The target is the B12-binding N-terminal domain of monomethylamine corrinoid protein 1 from Methanosarcina acetivorans.

Target sequence: MANQEIFDKLTNAIATQNVAGCAQLAQEALDAGISPLDIITKGLSPGMKIIGDKFEAAEVFLPQIMMSAKAMEAAMKVLTPELEKTKVEGE

Starting nanobody, numbered sequentially along the chain: EVQLVESGGGLVQAGGSLRLFCAASGFTVRYYVVAWLRQAPGKRREWVAYINSNGNANYADSVRDRFTISRDNAKNTVSLQMNSLKPEDTAIYFCAAATFFSRRRGDLYLFSLHWGQGTQVTVSS

Predicted structure:
Amino acid sequence: MANQEIFDKLTNAIATQNVAGCAQLAQEALDAGISPLDIITKGLSPGMKIIGDKFEAAEVFLPQIMMSAKAMEAAMKVLTPELEKTKVEGE
Amino acid sequence: EVQLVESGGGLVQAGGSLRLFCAASGFTVRYYVVAWLRQAPGKRREWVAYINSNGNANYADSVRDRFTISRDNAKNTVSLQMNSLKPEDTAIYFCAAATFFSRRRGDLYLFSLHWGQGTQVTVSS
């Protein structure tokens, strides 16, 4: 329940291009004990799926995608050190 | 190592032309959307043009009839031909390459994004 709330916030931050907010939410999720893999797969990735689907539907254009990607990148800068400690499954 | 490297920037008189190049190494540019963006002093970075993997090009309104983006997959490059340059085109120009991919049977929908370092274009009046 509480984790789903932060996942939803992460998803929304990606989908609405909130770069700084996404990084803050990723750190909050780590501080709450959520694994980096769960943050990525349950919060961030669904946001990228939303923006990707909108792109395929011609509802957004490249600038929005690039900003959503910058939000993802900002969150990944927070998460990458923790991923290295946990032997996260790669590609 | 994955890199994008811009070249072709410089100083040019208003009304002149420049051709920028974006060279990719460590990945095949063929499968990516490649974009040019620019950032003028004190302004936000704005998109200029992009070209899809199919070769379809799109342009910001401010450059549509003056700039042409093209890709050369054999050379692993994308270029931006800039004609009829104006002082307001003065900026650092960046190329970026982006694609979507999935892992873990679709559970992990990811975005790959690579940025170049930027090349300065200065248009004097």

Every structure and every effect on binding described here comes from computation, not from experiment.

## Design 1: positions 54, 108, 109

The binder takes glycine in place of Asn54, alanine in place of Leu108 and aspartate in place of Tyr109. The starting nanobody has no reliable pose, so no contacts can be assigned. The variant ranks just as poorly, and the start remains the current lead.

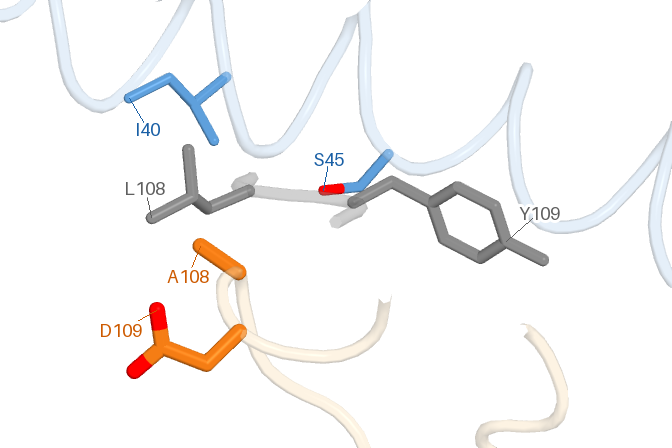
Aspartate in place of Tyr109 and alanine in place of Leu108, with target Ile40 and Ser45 (old side chains gray, new orange, target blue). Dashes in these pictures mark polar contacts in a single prediction; the text counts only contacts that most of the models share.

## Design 2: positions 52, 58, 100, 111

This design has lysine in place of Asn52, tyrosine in place of Asn58, isoleucine in place of Phe100 and histidine in place of Phe111. The set is predicted to be neutral and is dropped. The binder's placement stays uncertain.

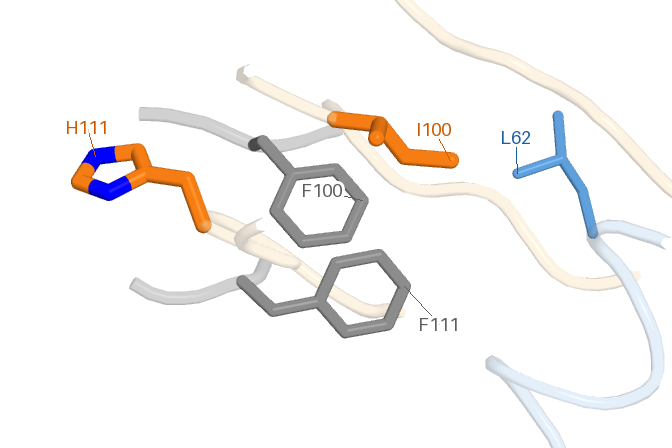
Isoleucine in place of Phe100 and histidine in place of Phe111, with target Leu62.

## Design 3: positions 58, 104, 109

The mutations are phenylalanine in place of Asn58, asparagine in place of Arg104 and serine in place of Tyr109. The design ranks as poorly as the start, again without a pose to interpret.

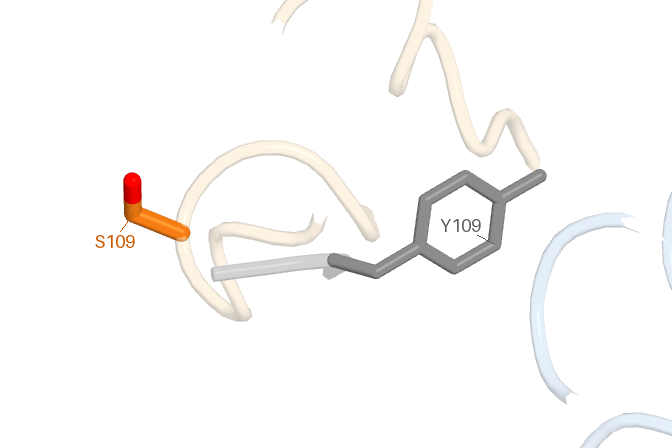
Serine in place of Tyr109, with the old binder overlaid on the new pose.

## Design 4: positions 52, 98, 100

Lysine goes in place of Asn52 in CDR2, with leucine in place of Ala98 and isoleucine in place of Phe100 in CDR3. The design ranks far better and becomes the current lead.

A pose now emerges. Lys52 lies against target Phe55 and hydrogen-bonds to its backbone. Leu98 meets target Ile65, and Ile100 meets target Met48 and Ile65, suggesting that aliphatic side chains fit this hydrophobic patch. Design 2 also had Lys52 and Ile100, which hints that Leu98 matters, but its other mutations cloud the comparison.

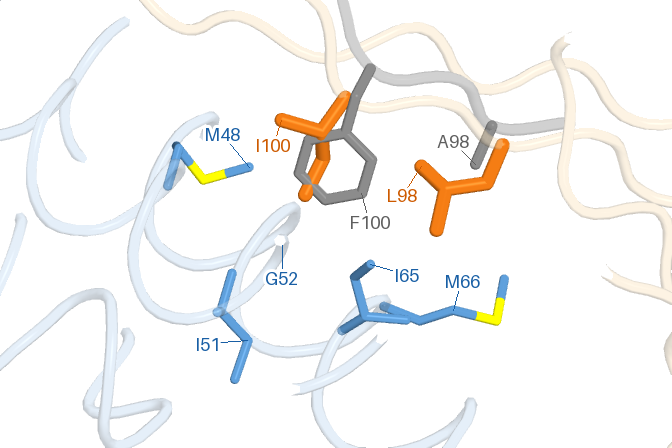
Isoleucine in place of Phe100 and leucine in place of Ala98, with target Met48 and Ile65.

## Design 5: positions 52, 100, 108, 111

Methionine in place of Lys52 and leucine in place of Ile100 alter two of those contacts. Isoleucine goes in place of Leu108, which grazes target Ile40, Thr41 and Ser45, and histidine in place of Phe111, which rests on target Met48, Ala69, Met72 and Glu73.

The variant is predicted to bind far worse and has no dependable pose. One possible reason is that methionine cannot donate lysine's hydrogen bond.

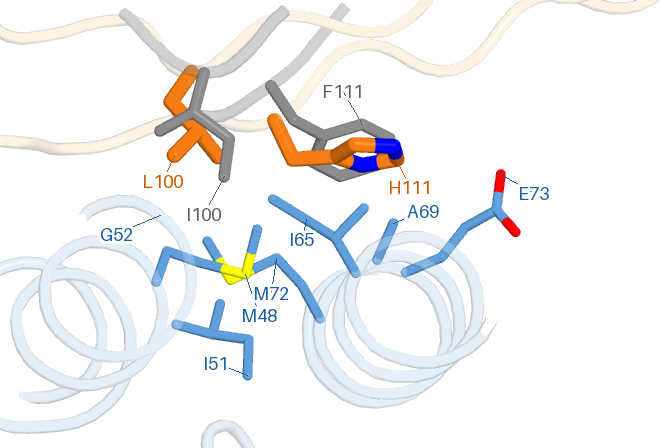
Histidine in place of Phe111 and leucine in place of Ile100, with target Met48, Ile65 and Glu73.

## Design 6: positions 58, 101, 106

Tyrosine goes in place of Asn58, which brushes target Phe61. Tyrosine in place of Phe101 and arginine in place of Gly106 change positions without lasting contacts. The combination is predicted to be neutral, so the current lead stands.

Tyr58 packs against target Phe61, and binder Arg105 gains a salt bridge to target Glu91. Binder Ala35 and Trp47 lose contact with target Leu62 and Pro63 respectively, so gains and losses may cancel.

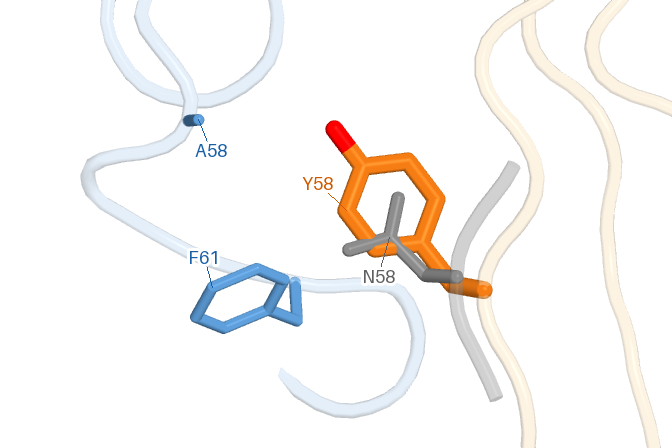
Tyrosine in place of Asn58, with target Ala58 and Phe61.

## Design 7: positions 35, 98, 100

Methionine goes in place of Ala35, which touches target Leu62. Isoleucine in place of Leu98 and phenylalanine in place of Ile100 change both partners of target Ile65. Together they are expected to reduce affinity sharply. The pose becomes uncertain although all three remain hydrophobic, suggesting that size and branching matter.

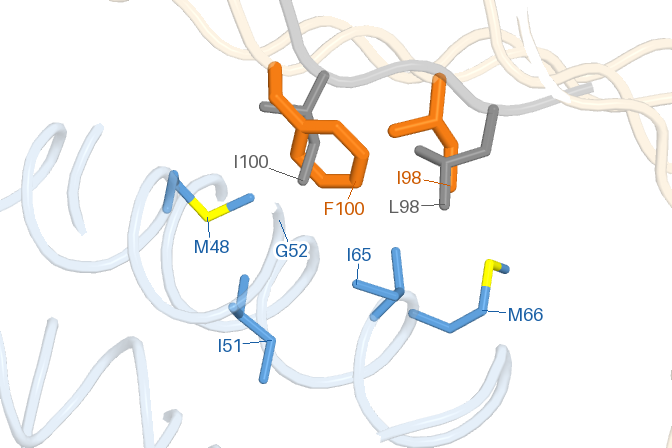
Phenylalanine in place of Ile100 and isoleucine in place of Leu98, with target Met48 and Ile65.

## Design 8: positions 34, 102, 106

This design has methionine in place of Val34, isoleucine in place of Ser102 and arginine in place of Gly106. None of the old residues steadily touches the target. It ranks worse.

Arg106 reaches target Leu37 and Thr41, and other contacts appear, but binder Ala35, Tyr109 and Phe111 lose packing against target Leu62, Ser45 and Met72 respectively. The mutations may shift how the binder sits.

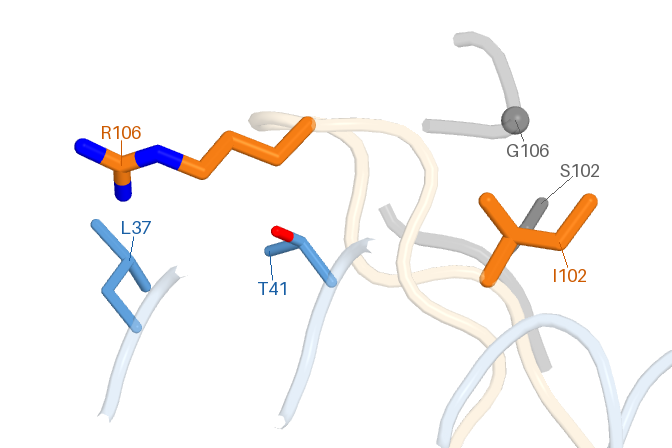
Arginine in place of Gly106 and isoleucine in place of Ser102, with target Leu37 and Thr41.

## Design 9: positions 33, 98, 109, 111

Tyrosine in place of Val33 and threonine in place of Leu98 change partners of target Phe55 and Ile65 respectively. Asparagine goes in place of both Tyr109, which lies on target Ser45 and Lys49, and Phe111, on the patch around target Ala69.

The set is predicted to be strongly deleterious. No reliable pose remains, plausibly because small polar side chains cannot replace so much nonpolar packing.

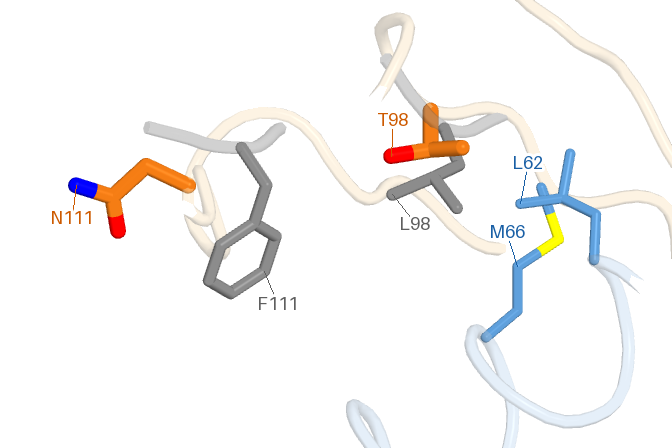
Asparagine in place of Phe111 and threonine in place of Leu98, with target Leu62 and Met66.

## Design 10: positions 33, 52, 102

Alanine in place of Val33 and asparagine in place of Lys52 change two partners of target Phe55. Glycine goes in place of Ser102, which has no steady contact. The design ranks far worse and lacks a clear pose. The shorter side chains may not reach target Phe55.

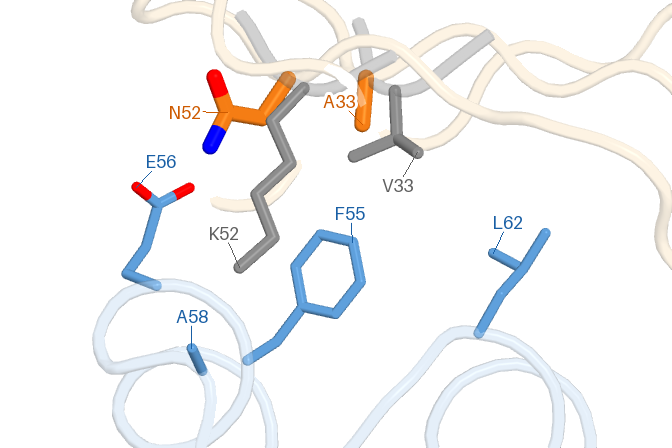
Asparagine in place of Lys52 and alanine in place of Val33, with target Phe55 and Glu56.

## Design 11: positions 29, 33, 106, 111

Threonine goes in place of Val33, beside target Phe55, and histidine in place of Phe111, on target Met48, Ala69, Met72 and Glu73. Phenylalanine in place of Val29 and arginine in place of Gly106 change noncontacting positions. The design is predicted to bind better and becomes the current lead.

Thr33 and His111 preserve the old packing, while Phe29 and Arg106 make no steady contact. His111 adds a hydrogen bond to target Glu73, a likely contributor, since a polar ring suits a hydrophobic patch with an acidic edge. Design 5 also had His111, so its other mutations probably explain that result.

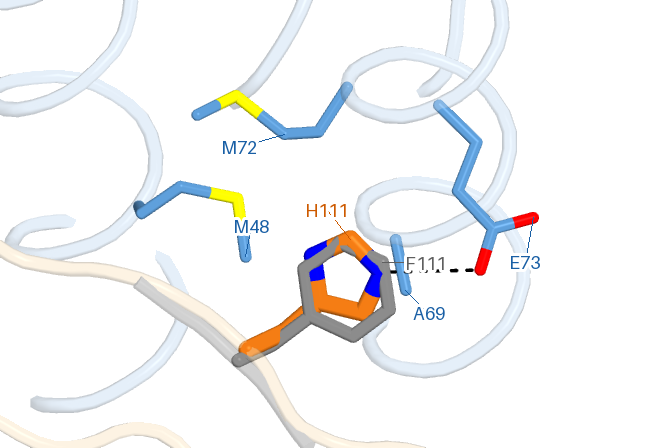
Histidine in place of Phe111, with target Met48, Ala69, Met72 and Glu73.

## Design 12: positions 57, 103, 106, 108

The mutations are threonine in place of Ala57, aspartate in place of Arg103, glycine in place of Arg106 and valine in place of Leu108. Only Leu108 has a steady partner, target Thr41. The set is predicted to be very harmful, and the binder cannot be placed reliably. That single contact hardly explains so large an effect.

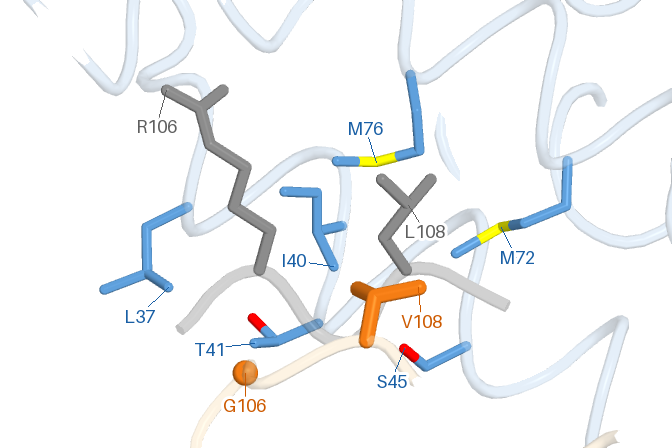
Valine in place of Leu108 and glycine in place of Arg106, with target Leu37 and Thr41.

## Design 13: positions 33, 52, 107, 109

Aspartate in place of Thr33 and asparagine in place of Lys52 change residues touching target Phe55. Glycine goes in place of Asp107, which skims target Ser45, and serine in place of Tyr109, now against target Met48 and Lys49.

Predicted binding is far worse, with no settled pose. Losing the lysine's hydrogen bond and the tyrosine's ring could both contribute.

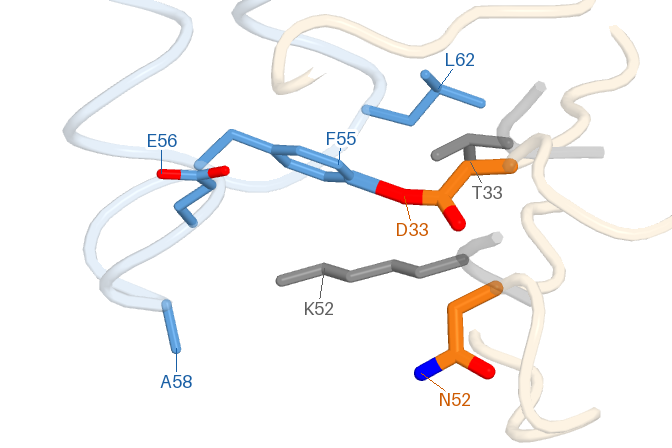
Aspartate in place of Thr33 and asparagine in place of Lys52, with target Phe55 and Glu56.

## Design 14: positions 52, 109, 111

This design has isoleucine in place of Lys52, tryptophan in place of Tyr109 and leucine in place of His111. The old residues hydrogen-bond to target Phe55, Ser45 and Glu73 respectively. It ranks far worse.

Trp109 keeps tyrosine's packing and its backbone hydrogen bond. Ile52 touches target Phe55 without bonding, Leu111 retains only target Ala69, and binder Leu98 leaves target Ile65. The lost hydrogen bonds and reduced packing are plausible causes.

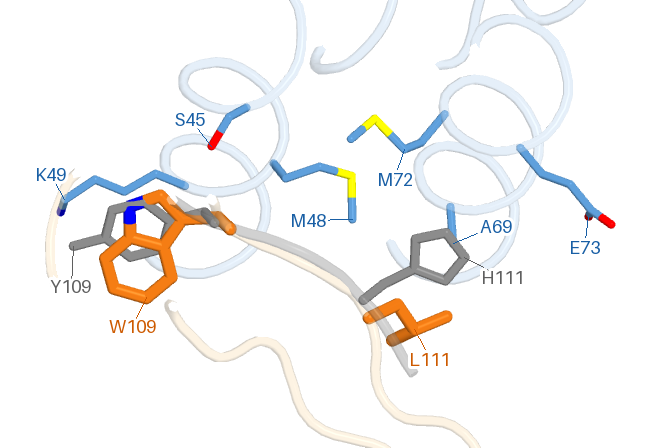
Tryptophan in place of Tyr109 and leucine in place of His111, with target Met48, Lys49, Ala69 and Glu73.

## Design 15: positions 31, 58, 108

Aspartate in place of Tyr31 and tyrosine in place of Asn58 change positions currently without steady contacts. Isoleucine goes in place of Leu108, on target Thr41. The mutations are expected to enhance affinity, and this becomes the current lead.

Ile108 keeps the contact, and Asp31 makes none. Tyr58 packs against target Phe61, and binder Tyr50 gains a hydrogen bond to the backbone of target Leu62. The aromatic pairing may help, though in design 6, among different mutations, it brought no net gain.

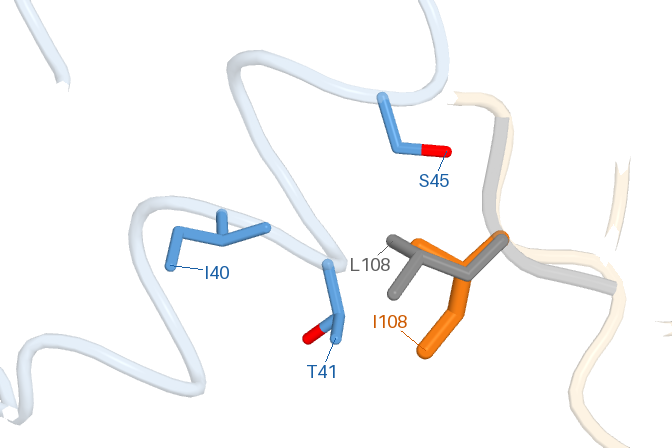
Isoleucine in place of Leu108, with target Ile40, Thr41 and Ser45.

## Design 16: positions 33, 52, 96, 111

Serine in place of Thr33 and tyrosine in place of Lys52 change neighbors of target Phe55. Tyrosine also goes in place of Ala96, which grazes target Met66, and tryptophan in place of His111, the partner of target Glu73.

The predicted effect is strongly deleterious, leaving no trustworthy pose. Three bulkier side chains may crowd the interface.

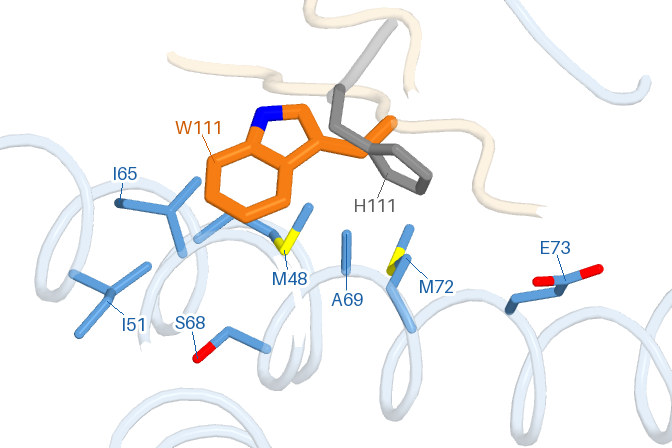
Tryptophan in place of His111, with target Met48, Ala69, Met72 and Glu73.

## Design 17: positions 100, 108, 111

Phenylalanine goes in place of Ile100, on target Met48 and Ile65, and in place of His111, bonded to target Glu73. Valine goes in place of Ile108, on target Thr41. The design ranks far worse.

Val108 keeps its contact, but Phe111 touches only target Met48 and Ala69. Phe100 trades target Met48 for target Ile51 and Gly52, while binder Leu98 leaves target Ile65 and binder Tyr50 loses its hydrogen bond. Since design 4 accommodated Phe111, the larger residue at 100 may be displacing the binder.

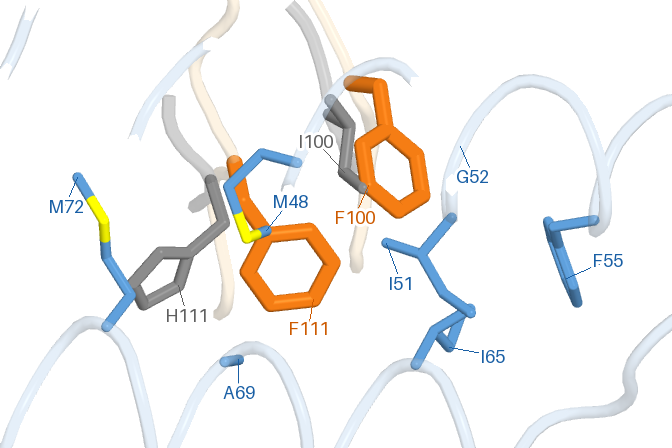
Phenylalanine in place of both His111 and Ile100, with target Met48, Ile51, Ile65 and Ala69.

## What the predictions favor

Design 15 is the best overall, ranking far better than the start, with a moderately confident predicted interface.

Its sequence: EVQLVESGGGLVQAGGSLRLFCAASGFTFRDYTVAWLRQAPGKRREWVAYIKSNGNAYYADSVRDRFTISRDNAKNTVSLQMNSLKPEDTAIYFCAALTIFSRRRRDIYLHSLHWGQGTQVTVSS

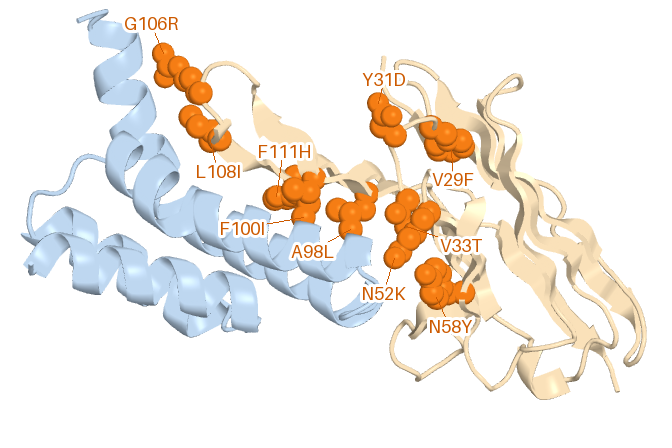
The final complex, with the target pale blue, the binder pale orange and side chains that differ from the start as orange spheres.

The predictions favor closely fitted hydrophobic packing supported by hydrogen bonds, although mutations always came in groups, so each preference is an inference. In CDR3, they favor Leu98 and Ile100 on the patch formed by target Met48 and Ile65, and His111 for both packing and a bond to target Glu73. They also favor Tyr109 against target Met48 and Lys49, and isoleucine or leucine at 108 against target Thr41.

Target Phe55 is best served by binder Lys52, a long hydrogen-bond donor, with threonine or valine at binder position 33. The binder's aromatic Trp47, Tyr50 and Tyr58, with its small Ala35, cover the target's Phe61 to Pro63, while binder Leu113 and Trp115 cover target Met66.

The predictions disfavor replacing the binder's Lys52, changing the shape at 98 or 100, adding bulk at 35, 96 or 111, and putting small polar residues in place of the rings at 109 and 111. Hydrophobicity alone appears insufficient: the favored side chains also match the target's shape and hydrogen-bonding groups.